# Mutating a minibinder against a Bacteroides gallinaceum DUF3127 protein

The target was the DUF3127 domain-containing protein from Bacteroides gallinaceum.

Target sequence: MSFEIGGKIIAVLDKRNGISASTNTPWSVQQYVIETHEQYPKKLCFDVFGEDKINQFNIQIGEELTVYFDINAREYQGRWYNSFRAWKVERTTSQPSIPAQPVIDDEKDELDILFGSSEEEPPF

Starting binder sequence: MPPFGEFDGEAFLDLLLSLSEEEAEEVIRAQREALERSGDEDALYEFYIYWLIYEHIKEEELAN

Computed backbone of the complex, before any changes:
Amino acid sequence: MSFEIGGKIIAVLDKRNGISASTNTPWSVQQYVIETHEQYPKKLCFDVFGEDKINQFNIQIGEELTVYFDINAREYQGRWYNSFRAWKVERTTSQPSIPAQPVIDDEKDELDILFGSSEEEPPF
Amino acid sequence: MPPFGEFDGEAFLDLLLSLSEEEAEEVIRAQREALERSGDEDALYEFYIYWLIYEHIKEEELAN
């Protein structure tokens, strides 16, 4: 079963490295907090593990994301410790409706992907 | 079955809690470096989680 949560990133916590010295190949983990847009907002603190994933996901405070994550829990000495590890993020509002669009100019005939709406020449 | 190949988090915690803090730090460093050399990100994540549990337990001990 897939787990996902949508909302706004409200915190980016300090990156942790497996460092005590200038380790040449540290593992890295960064925690983020996402807040839902429900009437009673919920918050989830989740992990992104690995420098490649941290850089690939490139999560910034204030972003609207859907985070896909795994859940797990481990028991030790009568206590349960939850973990939430992100494996995918999707941006739903990272750009306007037009991806990677320069300034909209009427003369760009080579832009086959967008001629506005269904009519001759929409306002944009 | 152990959670992941070479790393057994419960055994790791048992060991750390049996050691002095200085000895535990050395074991943590050695385990981390071994897992980093393996390139196994899932094992490294398990190590990270159990290391957080260890830190939590130590924080509670100091608060008493």
């Amino acid at each position: 079963m897939s787990f996902e949560i949508g909302g706004k990133i409200i915190a980016v916590l300090d990156k942790r490295n497996g460092i005590s010295a200038s380790t040449n190949t540290p593992w890295s983990v960064q925690q983020y907090v996402i807040e839902t847009h429900e009437q009673y907002p919920k918050k989830l603190c989740f992990d992104v593990f690995g420098e490649d994933k941290i850089n690939q996901f490139n999560i910034q405070i204030g972003e609207e994301l859907t985070v896909y994550f795994d859940i797990n829990a481990r028991e030790y000495q009568g206590r349960w410790y939850n973990s939430f590890r992100a494996w995918k993020v999707e941006r739903t509002t990272s750009q306007p409706s037009i991806p990677a669009q320069p300034v909209i100019d009427d003369e760009k005939d080579e832009l086959d992907i967008l001629f506005g709406s269904s009519e001759e020449e929409p306002p944009f | 079955m152990p959670p992941f190949g070479e790393f057994d988090g419960e055994a790791f915690l048992d060991l750390l809690l049996s050691l002095s803090e200085e000895e535990a730090e050395e074991v943590i460093r050695a385990q981390r470096e071994a897992l980093e050399r393996s390139g196994d990100e899932d094992a490294l994540y398990e190590f990270y989680i159990y290391w957080l549990i260890y830190e939590h337990i130590k924080e509670e001990e100091l608060a008493n």

All structures and binding outcomes described here were predicted computationally rather than measured.

## Round 1: Tyr45 to Asn and Tyr50 to Met

With Tyr45 to Asn and Tyr50 to Met in its third helix, the binder was predicted to bind far more weakly than the starting design, which remained the current lead. Tyr45 had hydrogen-bonded to target Asp47 and lain against Phe49, Ser83 and Arg85, while Tyr50 had rested on target Arg74. The variant could not be placed reliably, suggesting that one or both rings anchored the binder to the target's strands.

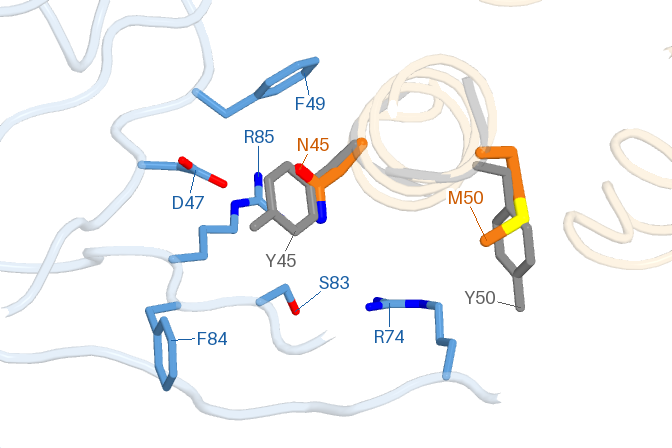
Tyr45 to Asn and Tyr50 to Met, overlaid on the earlier pose, with old side chains gray, new ones orange and target residues, including Asp47, Phe49 and Arg74, blue. Each close-up shows one of several predicted models, with close polar atoms joined by dashes; only those that persist from model to model count as bonds in the text.

## Round 2: Glu21 to Asp and Tyr50 to Trp

Glu21 to Asp with Tyr50 to Trp outperformed the starting design in silico, and both mutations were carried forward. Binder position 21, in helix 2, made no lasting contact in either form. Trp50 kept the contact with target Arg74 and also reached Tyr76, against which binder Asp14 now packed too. The broader indole ring was the likelier contributor, although it was not tested alone.

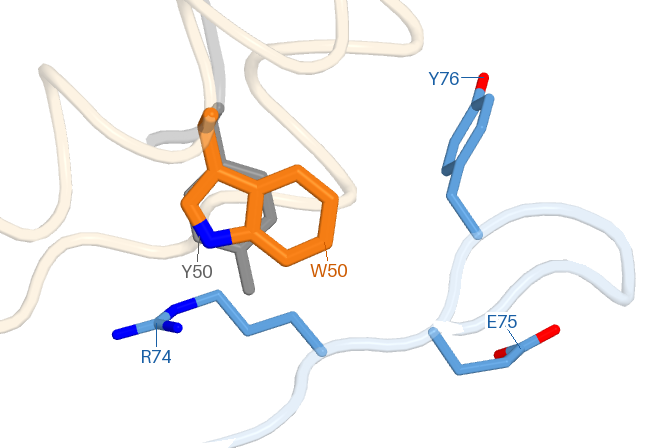
Tyr50 to Trp beside target Arg74, Glu75 and Tyr76.

## Round 3: Asp42 to Arg and Leu52 to Ile

The modelled interaction became weaker with Asp42 to Arg and Leu52 to Ile, both in helix 3. Ile52 packed better against target Arg16, but reversing the charge at position 42 removed a salt bridge to target Arg85. Binder Tyr45 also lost touch with target Ser83, and binder His56 lost its hydrogen bond to Arg79. These losses probably outweighed the added packing.

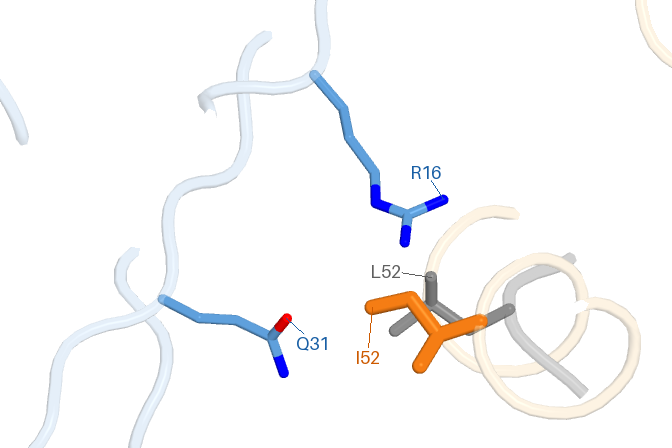
Leu52 to Ile near target Arg16 and Gln31.

## Round 4: Glu55 to Asp and Leu62 to Glu

Glu55 to Asp with Leu62 to Glu scored below the current lead. Binder Glu55 had formed a salt bridge with Arg16 in a target loop. Aspartate carries the same charge but is one methylene shorter, and apparently could not span the gap. Position 62, near the end of helix 3, did not engage the target before or after.

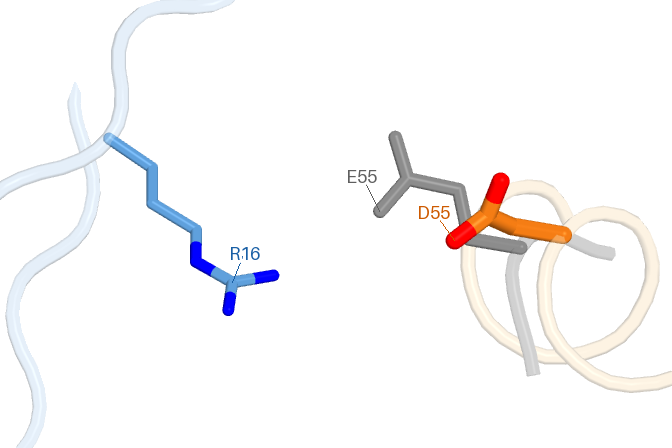
Glu55 to Asp with target Arg16.

## Round 5: Arg32 to Gln and Ile49 to Val

Arg32 to Gln and Ile49 to Val were together expected to enhance affinity, and the variant became the current lead. In helix 2, Arg32 had leaned on target Pro26 and Trp27. Gln32 packed against Gly18 and Trp27 and hydrogen-bonded to Trp27 and the Ile19 backbone. An amide can both donate and accept hydrogen bonds, which plausibly suited this loop.

The smaller Val49 retained target Arg74 but gave up Ser83, while binder Leu44 and Glu46 gained packing against target Trp27 and Arg74, respectively. The contributions of the two mutations could not be separated.

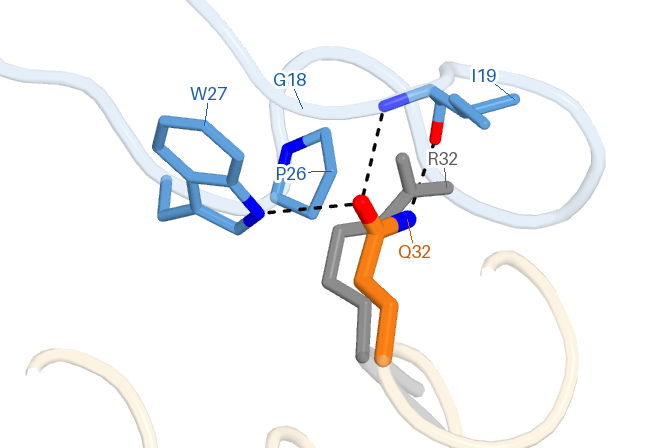
Arg32 to Gln among target Gly18, Ile19, Pro26 and Trp27.

## Round 6: Glu25 to Leu and His56 to Ile

The variant carrying Glu25 to Leu and His56 to Ile was predicted to bind more tightly and replaced the current lead. Glu25, in helix 2, had only grazed target Ile19, whereas leucine settled against it, pairing two aliphatic side chains. In helix 3, Ile56 stayed on target Tyr81 but gave up the histidine's hydrogen bond to Arg79. Better hydrophobic matching at either site could explain the gain.

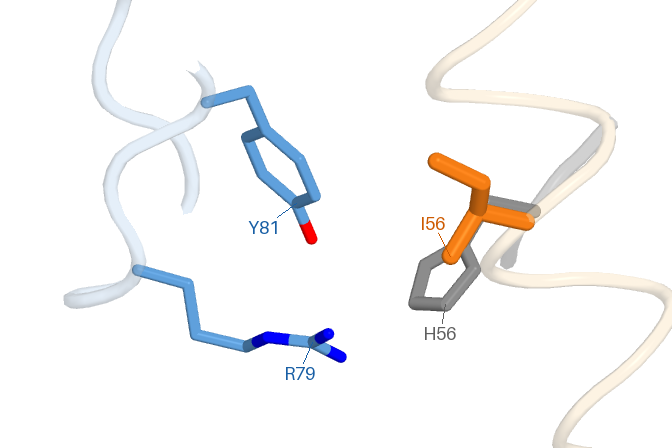
His56 to Ile beside target Arg79 and Tyr81.

## Round 7: Glu10 to Leu and Phe47 to Thr

Glu10 to Leu with Phe47 to Thr underperformed the current lead in silico. In helix 1, Leu10 removed a negative charge near target Glu75 and reached Tyr76. However, Thr47 lost the phenylalanine's contact with target Trp27. Binder Asp14, Leu44 and Glu46 also lost packing, although Ile53 gained some against target Arg74. Uncovering Trp27 may have cost more than relieving the repulsion returned.

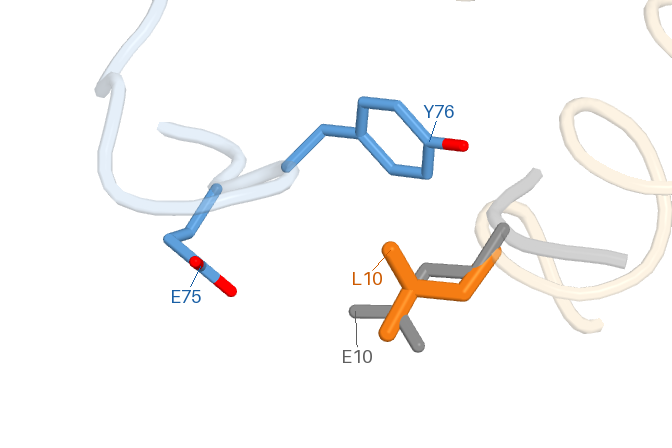
Glu10 to Leu near target Glu75 and Tyr76.

## Round 8: Leu13 to Tyr and Asp14 to Asn

Leu13 to Tyr and Asp14 to Asn, neighbours in helix 1, were expected to reduce affinity sharply. Both new residues still touched target Tyr76, Asn14 preserved the hydrogen bond to it, and binder Glu36 even gained one to target Thr23. The contacts did not explain the large drop.

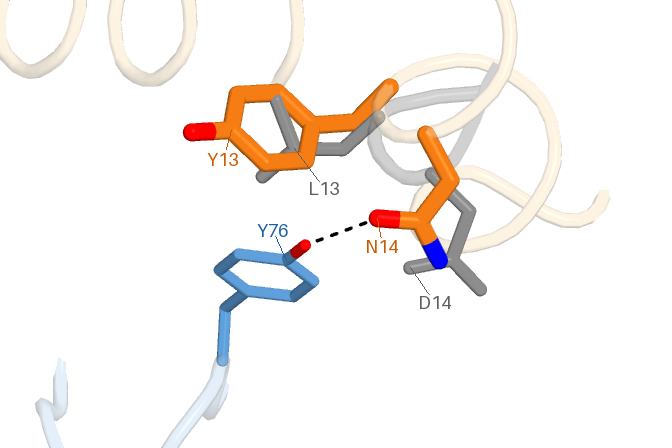
Leu13 to Tyr and Asp14 to Asn around target Tyr76.

## Round 9: Glu41 to Trp and Tyr45 to Ile

Glu41 to Trp with Tyr45 to Ile scored far below the current lead. Binder Glu41 had lain against target Phe49 and paired with Arg85, next to the hydrogen bond between binder Tyr45 and target Asp47. As in round 1, a variant lacking Tyr45 had no dependable binding mode. This pointed to the tyrosine as an anchor, although a second mutation accompanied it each time.

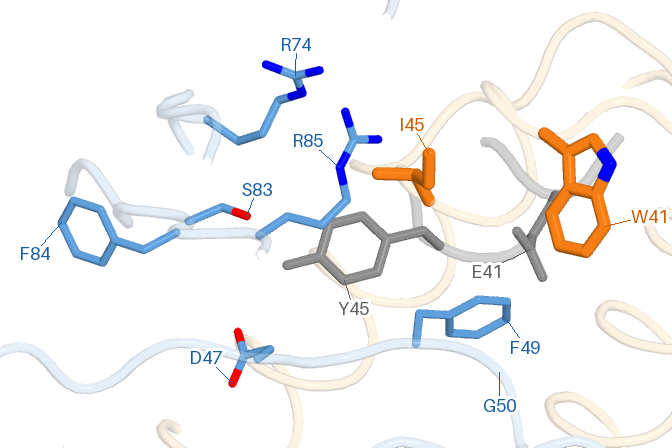
Glu41 to Trp and Tyr45 to Ile with target residues including Asp47, Phe49 and Arg85.

## Round 10: Leu52 to Phe and Ile56 to Tyr

Leu52 to Phe and Ile56 to Tyr weakened the modelled interaction. Phe52 only brushed target Arg16, as leucine had, and Tyr56 met the same target Tyr81 as isoleucine. Meanwhile, binder Leu25 came away from target Ile19. The larger rings found no new partners and may have shifted how the helices sat.

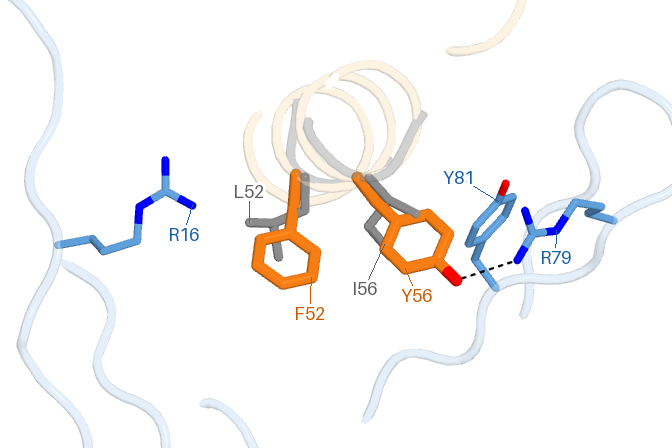
Leu52 to Phe and Ile56 to Tyr near target Arg16, Arg79 and Tyr81.

## Round 11: Arg29 to Met and Glu36 to Arg

Arg29 to Met with Glu36 to Arg, both in helix 2, scored about level with the current lead and was not adopted. Met29 kept the contact with target Ile19. Arg36 exchanged a hydrogen bond to the target's Trp27 backbone for packing against Pro26, and binder Trp51 lost contact with Ile19. Either these positions were tolerant or the effects cancelled.

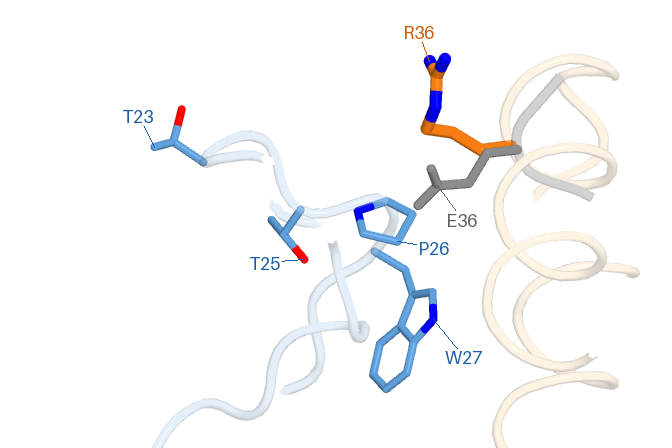
Glu36 to Arg beside target Thr23, Thr25, Pro26 and Trp27.

## Round 12: Tyr48 to Ile and Val49 to Asp

With Tyr48 to Ile and Val49 to Asp, the binder was predicted to bind much more weakly. Ile48 still touched target Trp27, Val29 and Phe49. Asp49 formed salt bridges with target Arg74 and Arg85 but sat close to the negatively charged Asp47. Binder Ile53 and Ile57 gained packing, while Leu25, Gln32 and Glu41 lost interactions. Repulsion, the cost of dehydrating a carboxylate or the smaller surface at position 48 may have outweighed the new salt bridges.

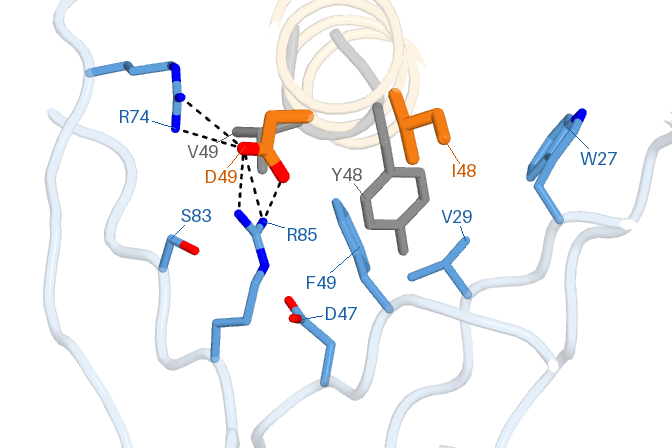
Tyr48 to Ile and Val49 to Asp with target residues including Trp27, Asp47, Phe49 and Arg74.

## Round 13: Leu13 to Tyr and Glu60 to Trp

Leu13 to Tyr with Glu60 to Trp underperformed by a wide margin in silico. Tyr13 remained against target Tyr76, but Trp60 replaced a salt bridge to target Arg79 with a glancing contact, and binder Ile56 left target Tyr81. Those losses offered one explanation. Since both Tyr13 variants fell steeply, extra bulk at position 13 was also suspect.

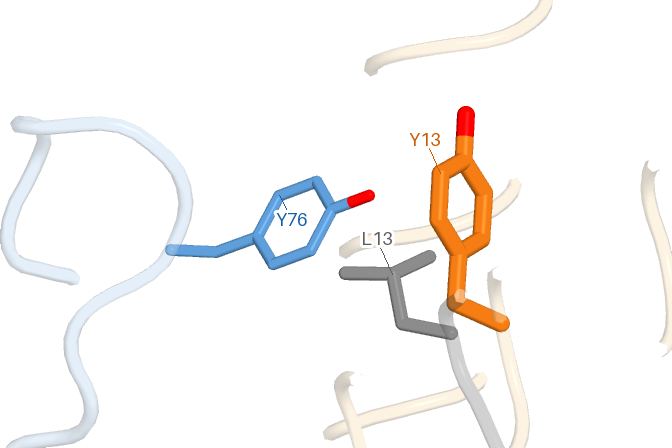
Leu13 to Tyr next to target Tyr76.

## Round 14: Tyr48 to Met and Glu60 to Gln

Tyr48 to Met and Glu60 to Gln were expected to reduce affinity. Met48 kept the tyrosine's target partners, Trp27, Val29 and Phe49, although binder Phe47 lost its hold on Trp27. Gln60 made a hydrogen bond to target Arg79 in place of the salt bridge. A flexible chain and a neutral amide may have engaged the same partners less effectively than a rigid ring and a charge.

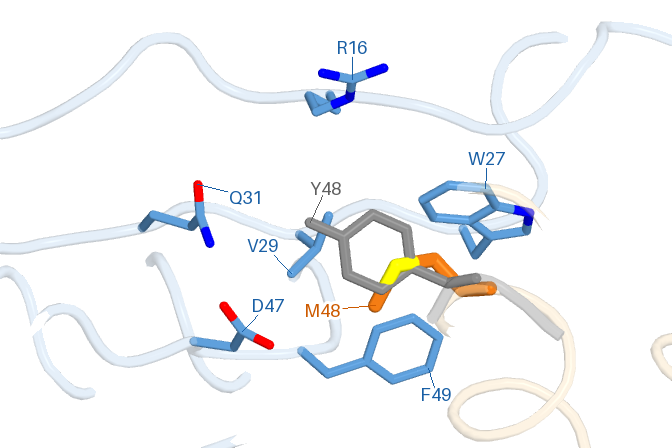
Tyr48 to Met with target residues including Trp27, Val29 and Phe49.

## Round 15: Glu10 to Asp and Ile53 to Leu

The modelled interaction became far weaker after Glu10 to Asp and Ile53 to Leu. Asp10 only skimmed target Glu75 and Tyr76. Leu53 still met target Tyr81, but binder Ile56 no longer did. Altered branching may have disturbed the fit around that ring, though the contacts hardly accounted for so large an effect.

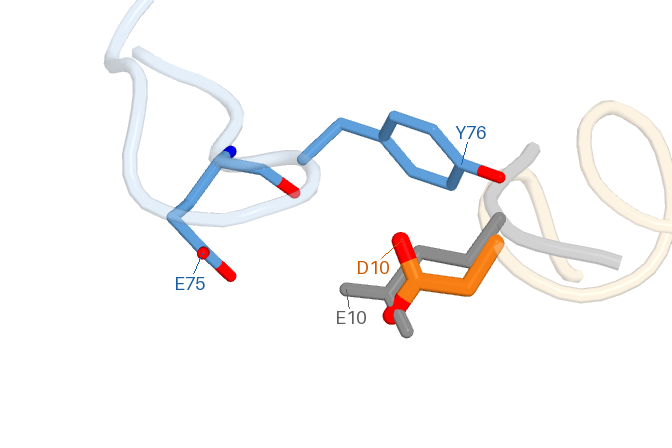
Glu10 to Asp beside target Glu75 and Tyr76.

## Round 16: Ile28 to Thr and Glu46 to Phe

Ile28 to Thr with Glu46 to Phe scored far below the current lead. Thr28 still touched target Ile19, though with a more polar side chain. Phe46 lay against target Arg74 but could not keep the glutamate's salt bridge. Binder Val49 gained contact with target Ser83, while binder Phe47 and Trp51 both parted from Trp27. The lost charge pairing and reduced hydrophobic cover could each have contributed.

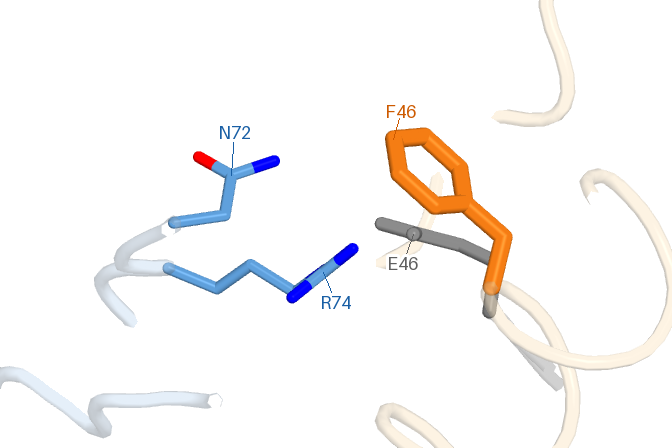
Glu46 to Phe near target Asn72 and Arg74.

## Round 17: Glu36 to Ala and Val49 to Glu

Glu36 to Ala and Val49 to Glu were expected to reduce affinity greatly. Ala36 lost the hydrogen bond to the target's Trp27 backbone. Glu49 touched target Arg74 and Ser83 but brought its charge near Asp47, and binder Leu25 and Glu46 lost packing. The same hydrogen bond had disappeared without net cost in round 11, so an acid at position 49, also present in round 12, was the likelier cause.

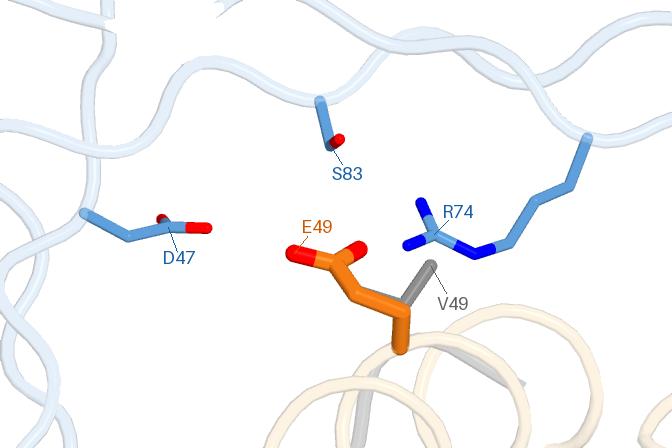
Val49 to Glu among target Asp47, Arg74 and Ser83.

## Round 18: Tyr45 to Phe and Leu52 to Phe

Tyr45 to Phe with Leu52 to Phe was predicted to bind far more weakly than the current lead. Phe45 rested against target Phe49, Ser83 and Arg85 but, lacking a hydroxyl, lost the hydrogen bond to Asp47. Phe52 packed against target Arg16 and Phe115, and binder Phe47 left target Trp27. Phe52 had accompanied a smaller decline in round 10, which suggested, without proving, that the hydroxyl mattered.

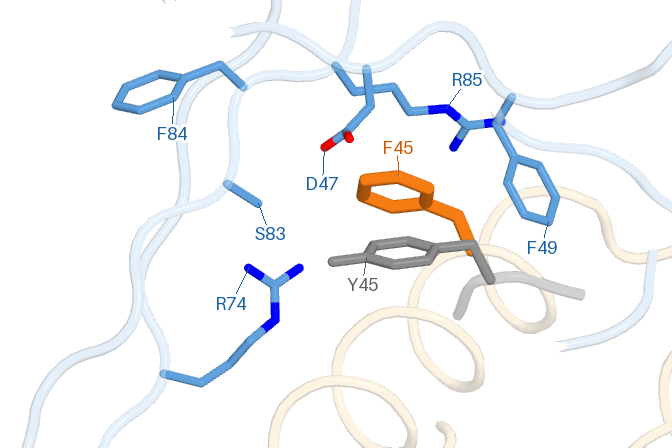
Tyr45 to Phe with target residues including Asp47, Phe49, Ser83 and Arg85.

## The final design

The best design was the lead from round 6, which far outperformed the start in silico and had a confidently predicted interface. It carried Glu21 to Asp, Glu25 to Leu, Arg32 to Gln, Ile49 to Val, Tyr50 to Trp and His56 to Ile.

Final binder sequence: MPPFGEFDGEAFLDLLLSLSDEEALEVIRAQQEALERSGDEDALYEFYVWWLIYEIIKEEELAN

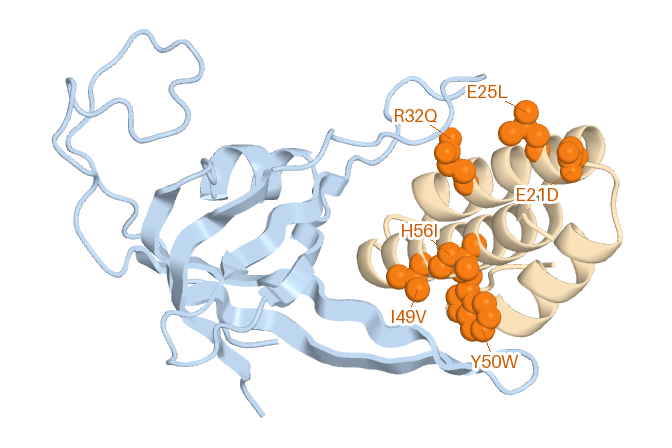
The final complex, with the target pale blue, the binder pale orange and side chains that differ from the start shown as orange spheres.

## What this target wants from a binder

Because mutations came in pairs, preferences at single positions remain inferences. The predictions favored an aromatic core on helix 3: Tyr45 with its hydroxyl on target Asp47, Tyr48 against target Trp27, Val29 and Phe49, Phe47 and Trp51 on target Trp27, and Trp50 across target Arg74 and Tyr76.

Around that core, they favored aliphatic side chains, with Leu25 and Ile28 on target Ile19, Ile53 and Ile56 on target Tyr81, and Leu13 on target Tyr76. An amide at binder position 32 suited the target loop. Acids were favored opposite the target's arginines: Glu41 and Asp42 at Arg85, Glu46 at Arg74, Glu55 at Arg16 and Glu60 at Arg79.

Binder position 49 was the exception, where a small nonpolar residue was preferred to an acid, probably because target Asp47 lay close by. The predictions also disfavored replacing Tyr45, adding aromatic bulk at binder positions 13, 52 or 56, and shortening, neutralizing or reversing the salt-bridging acids.